# Fitting a nanobody to a helix-turn-helix surface

How can a binder satisfy charged side chains and exposed backbone while also covering the hydrophobic helix faces beside them? That is the problem posed by this site on a helix-turn-helix conjugative transposon-like domain-containing protein from Negativicutes.

Target sequence: MRKKENAKLRKSKWKRSLLPHEVILAAVRGEEPALRQVLTYYERYITRLASKELYDRYGNLYTCVDHELKTELQNKLIAGVLKFRTM

Starting nanobody (VHH): EVQLVESGGGVVQPGGSLRLSCAASGFTFSDYRMHWVRQAPGKGPEWVSSIFVFISYKLYADSVKGRFTISRDNSKNTLYLQMNSLRPEDTALYYCARTPVNKSGRDDDPNYFDYSSQGTLVTVSS

Folding the sequences together gives this model.
Amino acid sequence: MRKKENAKLRKSKWKRSLLPHEVILAAVRGEEPALRQVLTYYERYITRLASKELYDRYGNLYTCVDHELKTELQNKLIAGVLKFRTM
Amino acid sequence: EVQLVESGGGVVQPGGSLRLSCAASGFTFSDYRMHWVRQAPGKGPEWVSSIFVFISYKLYADSVKGRFTISRDNSKNTLYLQMNSLRPEDTALYYCARTPVNKSGRDDDPNYFDYSSQGTLVTVSS
């Protein structure tokens, strides 16, 4: 198993505000800066869905992110946003 | 000033592989969503694949899913298309195109591509 670099932002446990309406509309229109904001807004949720608890051979509990599943979930989110209108 | 120049086309047998490259110059490559489009003899253009910039999102036409892989290297200003398991129906002129990452609208907009290259020929025959 391969861990990501520890140069992490201190991910806040603070409650995030709702996405502004204008950002949602821009994301539905396909604008990449807005689509990136949608991904950032759901980052913790998507990462949690893509994480699993594993035990090593010594019995130590270990939380791992399945990066292939994370990418798939991100892609499904973007595909859903882009399909929100009748296109 | 703006240039998109393809390479890597040629003749291959069915089941073979080719890797196309599209070298970009004259603009900030990382500001543009990139696409591959192909045009078979006697047919209209067919969108093949797209790769986003600000998000890690790739799209493929159903006819190429699982066989083709789009990628880009922003440090080399180059777009790639890895084509595996090639079939005779993949024979076409392949060209690359760009869309600004902040473009409003989708691929049904007639002005969605603001610049397209000349293309490189791929022939798949026995």
């Amino acid at each position: 198993m391969r861990k990501k670099e520890n140069a992490k932002l201190r991910k806040s446990k603070w409650k995030r505000s709702l996405l502004p309406h204008e950002v949602i509309l821009a994301a539905v229109r396909g604008e990449e800066p807005a689509l990136r904001q949608v991904l950032t807004y759901y980052e913790r949720y998507i990462t949690r869905l893509a994480s699993k608890e594993l035990y090593d051979r010594y019995g130590n509990l270990y939380t791992c992110v399945d990066h292939e599943l994370k990418t798939e979930l991100q892609n499904k989110l973007i595909a859903g946003v882009l399909k929100f209108r009748t296109m | 000033e703006v240039q998109l120049v393809e390479s890597g086309g040629g003749v291959v047998q069915p089941g073979g592989s080719l890797r196309l490259s599209c070298a970009a110059s004259g603009f900030t490559f990382s500001d543009y969503r990139m696409h591959w489009v192909r045009q078979a003899p006697g047919k209209g253009p067919e969108w093949v694949s797209s790769i986003f910039v600000f998000i890690s999102y790739k799209l493929y036409a159903d006819s190429v899913k699982g066989r083709f892989t789009i990628s880009r290297d922003n440090s080399k200003n180059t777009l790639y298309l890895q084509m595996n398991s090639l079939r005779p129906e993949d024979t076409a002129l392949y060209y690359c195109a760009r869309t600004p990452v902040n473009k409003s609208g989708r691929d049904d907009d007639p002005n969605y591509f603001d610049y397209s290259s000349q293309g490189t020929l791929v022939t798949v025959s026995s």

All structures and effects described here are computed, and none has been confirmed by experiment. Numbering runs sequentially along each chain, without an antibody scheme. Every substitution is in the binder, and each candidate is compared with the template, the best design so far.

## Around the target's Gly30–Glu32 segment

Binder Arg33 forms a salt bridge with target Glu32, packs against it and hydrogen-bonds to the target's Gly30 backbone. Is Arg33Asn neutral for binding?

No, it is predicted to be highly detrimental. No reliable binding arrangement emerges, probably because short, uncharged asparagine cannot replace arginine's reach and charge.

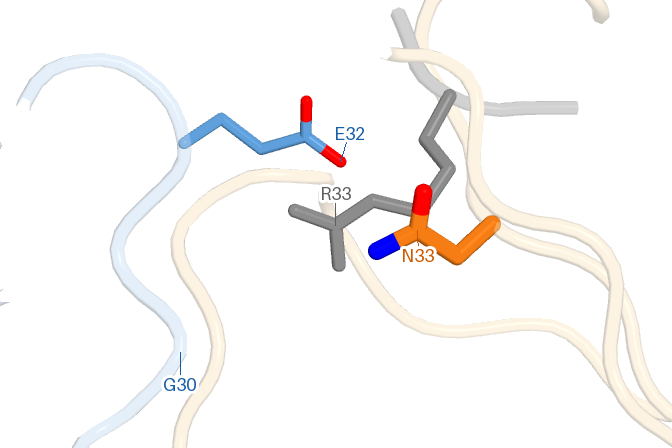
Arg33Asn beside target Gly30 and Glu32, with the old side chain gray, the new one orange and target residues blue. Only one of the repeated predictions is pictured each time, with dashes for its possible hydrogen bonds; the text counts only contacts that most of the models share.

Binder Ser104 hydrogen-bonds to target Arg29 and rests against target Glu31. Would you rate Ser104Gly as positive, negative or null for affinity?

Positive, by prediction, and this candidate becomes the template. Glycine only grazes those residues, but binder Tyr57 gains contact with target Ala79, and binder Asn102 with target Pro33. Binder Arg106 loses its hydrogen bond to target Val28 and its packing against target Leu82. Glycine's flexibility may let the loop settle more favorably overall.

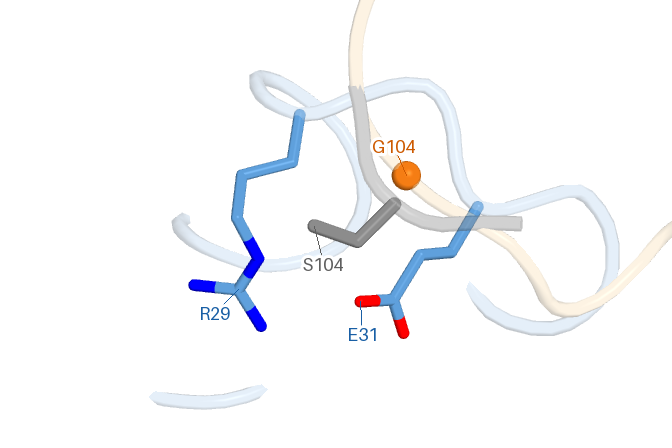
Ser104Gly with target Arg29 and Glu31.

Binder Phe52 lies against target Glu32 and Leu35. Does Phe52His lose or gain affinity relative to the template?

It loses a great deal of predicted affinity, and the binder cannot be placed with confidence. The smaller, more polar ring is probably a poor partner for leucine.

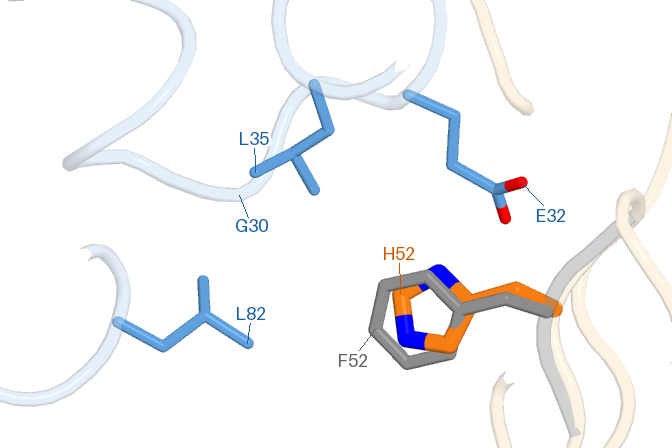
Phe52His overlaid on the template's pose, with target Gly30, Glu32, Leu35 and Leu82.

Binder Val101 packs against target Glu32, and their backbones share a hydrogen bond. What is Val101Ser likely to do to binding?

It is expected to diminish it sharply. Both interactions persist, so the contacts do not explain the loss, though valine's nonpolar bulk may help support the loop.

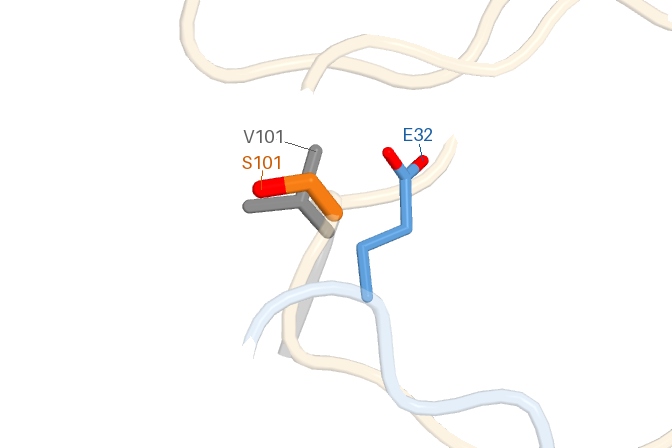
Val101Ser with target Glu32.

Does binding get worse or better with Val101Ile, which enlarges that same valine beside target Glu32?

Worse, according to the prediction. The contacts again stay the same and offer no explanation. With serine also disfavored, the position may need valine's particular size and shape.

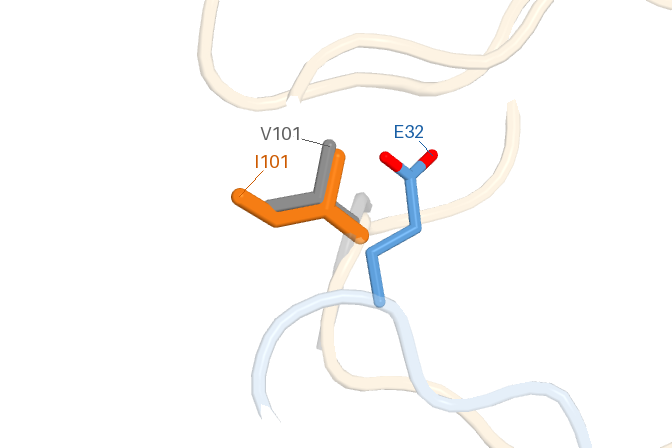
Val101Ile with target Glu32.

Does Phe52Asp, replacing the ring against target Glu32 and Leu35, make a weaker binder?

Yes, far weaker as modelled, with no dependable complex. As with histidine, lost hydrophobic packing is a likely cause, and aspartate may also repel target Glu32.

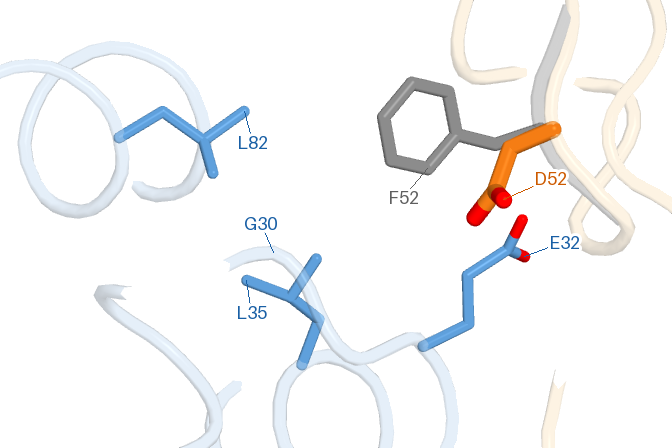
Phe52Asp overlaid on the template's pose, with target Gly30, Glu32, Leu35 and Leu82.

## The binder's second loop and its neighbors

Binder Phe54 covers target Glu32, Pro33 and Arg36, while its backbone hydrogen-bonds to that glutamate. Is Phe54Arg a neutral change?

No, the computed effect is strongly detrimental, and no convincing placement is found. Arginine would trade a nonpolar surface for a positive charge near target Arg36, plausibly a double penalty.

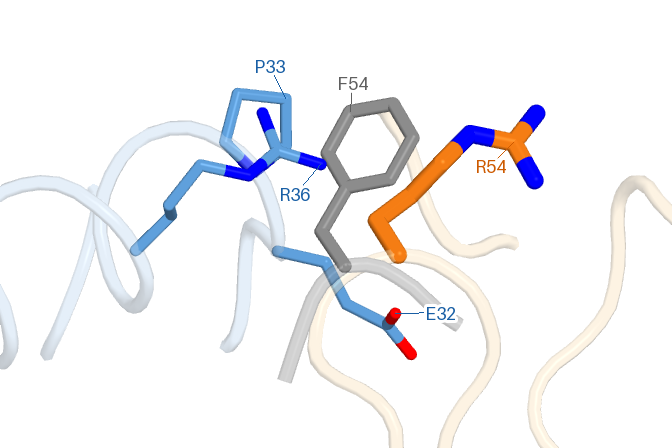
Phe54Arg with target Glu32, Pro33 and Arg36.

Binder Val53 hydrogen-bonds through its backbone to target Glu32, and binder Ser56 just brushes target Asn75. Is Val53Ser/Ser56Asp positive, negative or null for affinity?

Positive in the prediction, so both substitutions enter the template. Ser53 keeps the backbone bond, while Asp56 lightly touches target Thr71 and Asn75. These contacts hardly explain the gain, and neither substitution can be credited alone.

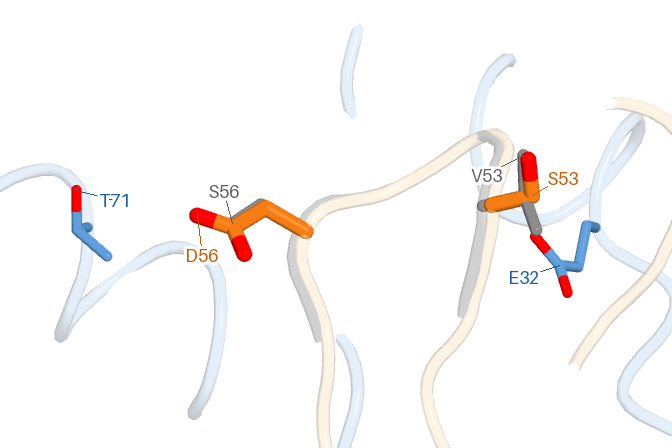
Val53Ser/Ser56Asp with target Glu32 and Thr71.

Binder Tyr57 lies along target Asn75, Ile78, Ala79 and Leu82. Does Tyr57Phe lose or gain affinity?

Neither: predicted binding is about the same, and the template keeps tyrosine. Phenylalanine touches the same residues, suggesting that the ring does the work and the hydroxyl adds little.

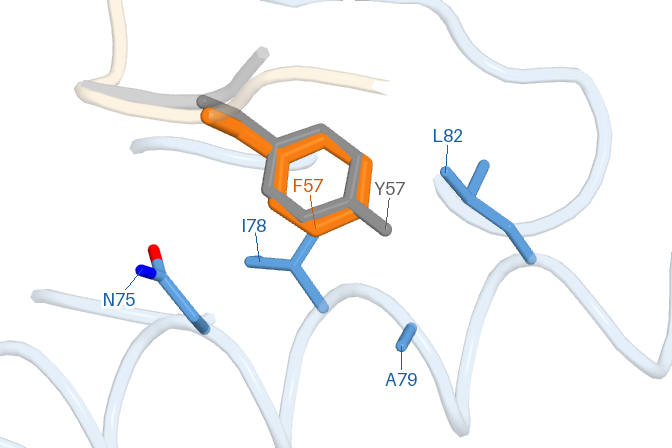
Tyr57Phe with target Asn75, Ile78, Ala79 and Leu82.

Binder Ser53 meets target Glu32 through a backbone hydrogen bond. What is Ser53Arg likely to do?

It is predicted to weaken binding greatly. The bond survives, but binder Phe54, Tyr57 and Asn102 lose their packing against target Arg36, Ala79 and Pro33, respectively. A long, charged side chain may shift the binder where the smaller valine and serine both fit.

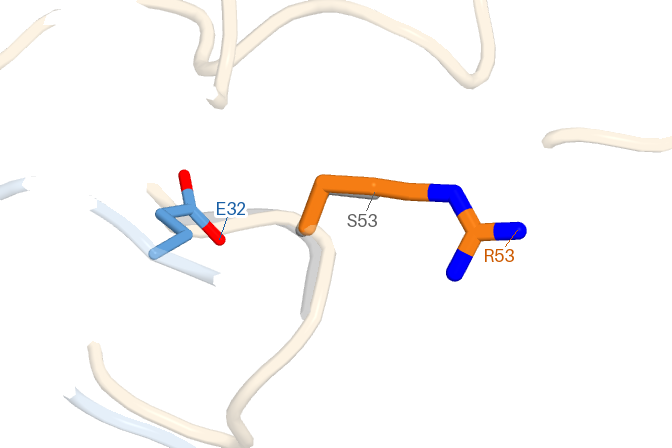
Ser53Arg with target Glu32.

Binder Arg33 still links the target's Gly30 backbone and Glu32 side chain. Does binding get worse or better with Arg33His?

Much worse, as computed, leaving the binder's placement uncertain. Histidine is shorter and mostly uncharged at neutral pH, so it probably shares asparagine's limitations.

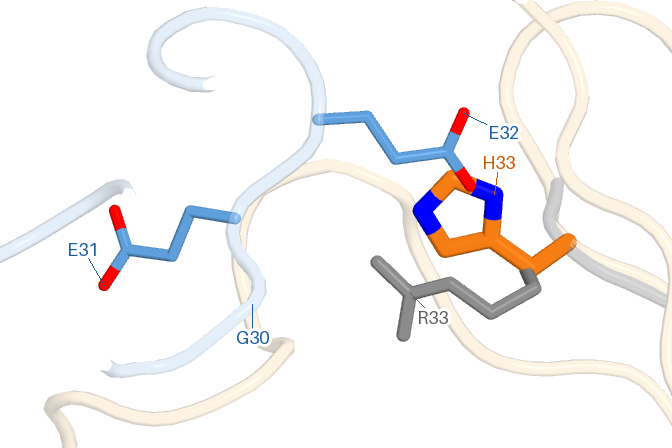
Arg33His overlaid on the template's pose, with target Gly30, Glu31 and Glu32.

Does Phe54Leu, removing the ring over target Glu32, Pro33 and Arg36, make a weaker binder?

No, it is predicted to make a stronger one, which becomes the template. Leucine retains the same packing partners and backbone bond, so the contacts leave the gain unexplained. Unlike arginine, it keeps the position nonpolar, and it may fit more easily than a rigid ring.

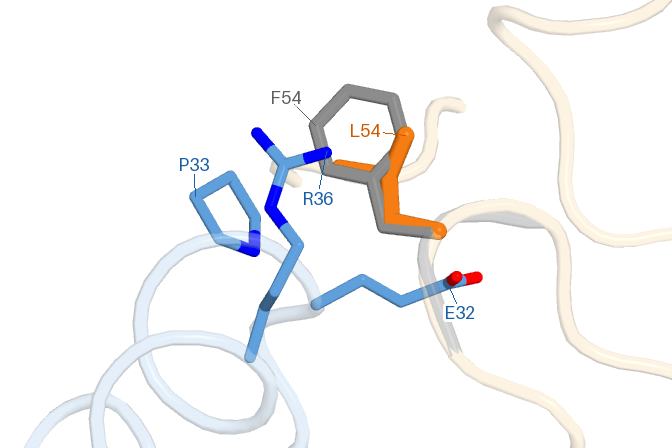
Phe54Leu with target Glu32, Pro33 and Arg36.

## The target's helix faces and the binder's third loop

Binder Ile55 nestles among target Leu35, Arg36, Leu39 and Ile78. Is Ile55Ser neutral as far as binding goes?

No, it is modelled as detrimental. Serine hydrogen-bonds to target Asn75 instead. Binder Phe52 reaches target Leu82, and binder Leu54 leaves target Pro33 while gaining target Leu35 and Leu39. This rearrangement apparently cannot repay the loss of isoleucine's hydrophobic packing.

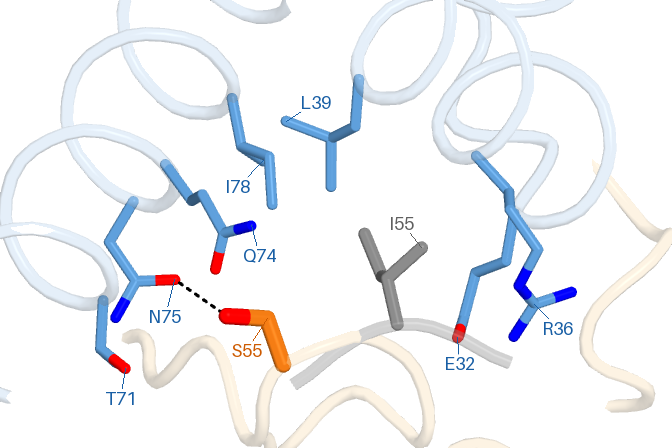
Ile55Ser with target Glu32, Arg36, Leu39, Thr71, Gln74, Asn75 and Ile78.

Binder Gly104 only skims target Arg29, Gly30 and Glu31. Does Gly104Tyr gain or lose affinity?

It loses predicted affinity. Tyrosine packs against target Arg29 and Glu31, but the backbone hydrogen bond between binder Gly105 and target Arg29 disappears. Together with the serine comparison, this suggests that loop geometry matters more here than side-chain contact.

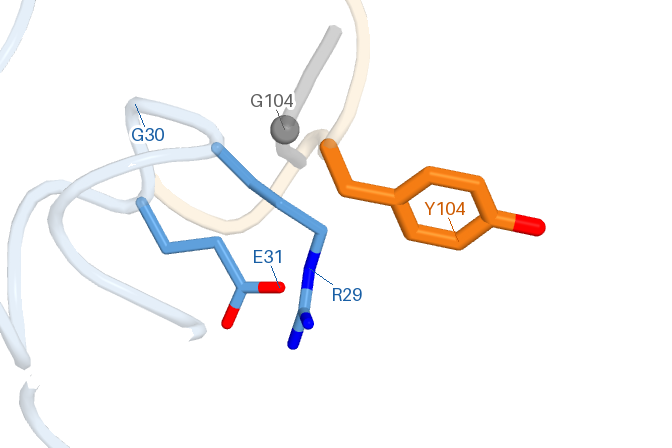
Gly104Tyr with target Arg29, Gly30 and Glu31.

Binder Lys103 makes glancing contact with target Gly30 and Glu31, while binder Arg33 holds target Gly30 and Glu32. What is Arg33His/Lys103Ser likely to do to binding?

It is expected to diminish it severely, and no trustworthy complex results. Arg33His alone behaves similarly on an earlier template, so it probably accounts for the loss. Lys103Ser brings no evident rescue, and its own effect is unknown.

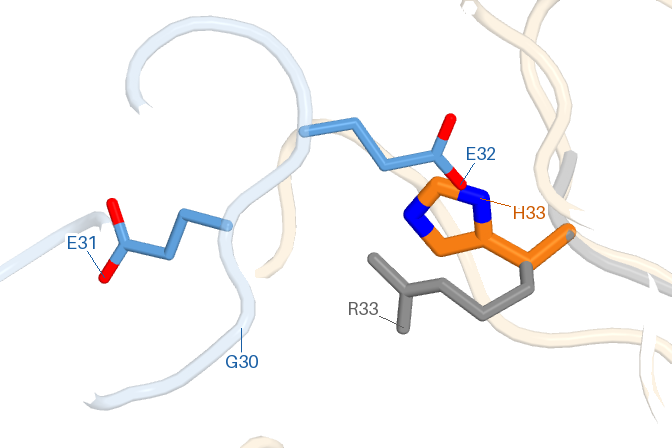
Arg33His from this pair, overlaid on the template's pose, with target Gly30, Glu31 and Glu32.

Binder Val101 retains its packing and backbone bond with target Glu32. Is binding better or worse with Val101Tyr?

Worse, by prediction. Tyrosine keeps both interactions and reaches target Pro33, and binder Ile55 gains a backbone hydrogen bond to target Glu32. Added contacts do not explain a loss, but the result fits a preference for valine's compact shape.

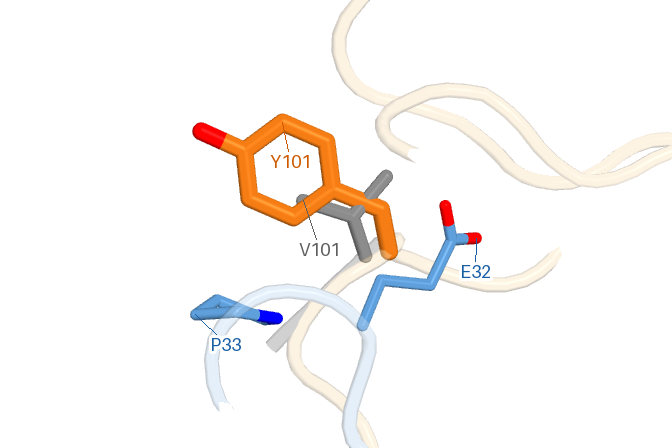
Val101Tyr with target Glu32 and Pro33.

Binder Ile55 sits against target Leu35, Arg36, Leu39 and Ile78, and binder Val101 against target Glu32. Does Ile55Ser/Val101Pro make a weaker binder?

Yes, a far weaker one in the prediction. Ser55 trades its packing for hydrogen bonds to target Gln74 and Asn75, while Pro101 keeps valine's contacts. Binder Phe52 gains target Leu82, binder Ser53 adds a hydrogen bond to target Glu32, and binder Leu54 exchanges target Pro33 for Leu35. The loss exceeds that of Ile55Ser alone, suggesting an added cost from proline, perhaps through backbone constraint.

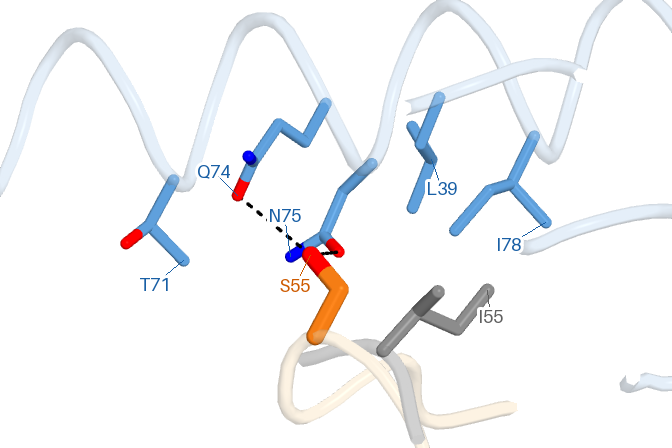
Ile55Ser with the template overlaid on the candidate's pose, showing target Leu39, Thr71, Gln74, Asn75 and Ile78.

## The whole interface

The best design carries Val53Ser/Phe54Leu/Ser56Asp/Ser104Gly. It is predicted to bind far better than the start, with moderate confidence in the modelled interface.

Its sequence is: EVQLVESGGGVVQPGGSLRLSCAASGFTFSDYRMHWVRQAPGKGPEWVSSIFSLIDYKLYADSVKGRFTISRDNSKNTLYLQMNSLRPEDTALYYCARTPVNKGGRDDDPNYFDYSSQGTLVTVSS

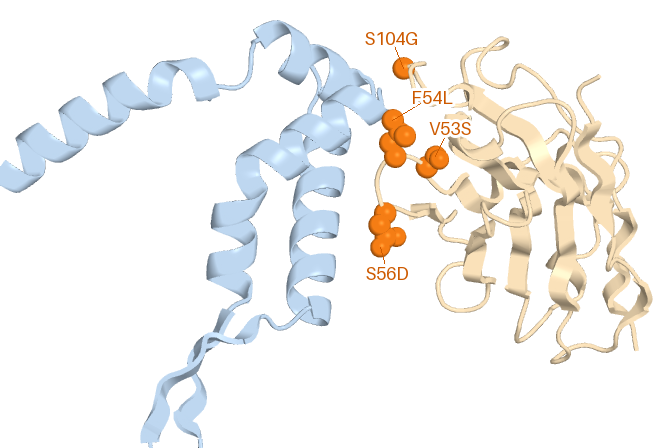
The final complex, with the target pale blue, the binder pale orange and side chains that differ from the start as orange spheres.

The predictions favor a binder that surrounds target Glu32 with a salt bridge from Arg33 and backbone hydrogen bonds from positions 53, 54 and 101. Against the target's helices they favor hydrophobic binder side chains: phenylalanine at 52, leucine at 54, isoleucine at 55 and either tyrosine or phenylalanine at 57. They also prefer valine at 101, glycine at 104, and Ser53 paired with Asp56.

They disfavor shorter, neutral replacements for binder Arg33, polar or charged residues at 52, 54 and 55, arginine at 53, tyrosine at 104, and every tested departure from valine at 101. At this site, an extra contact or hydrogen bond does not by itself mean stronger predicted binding.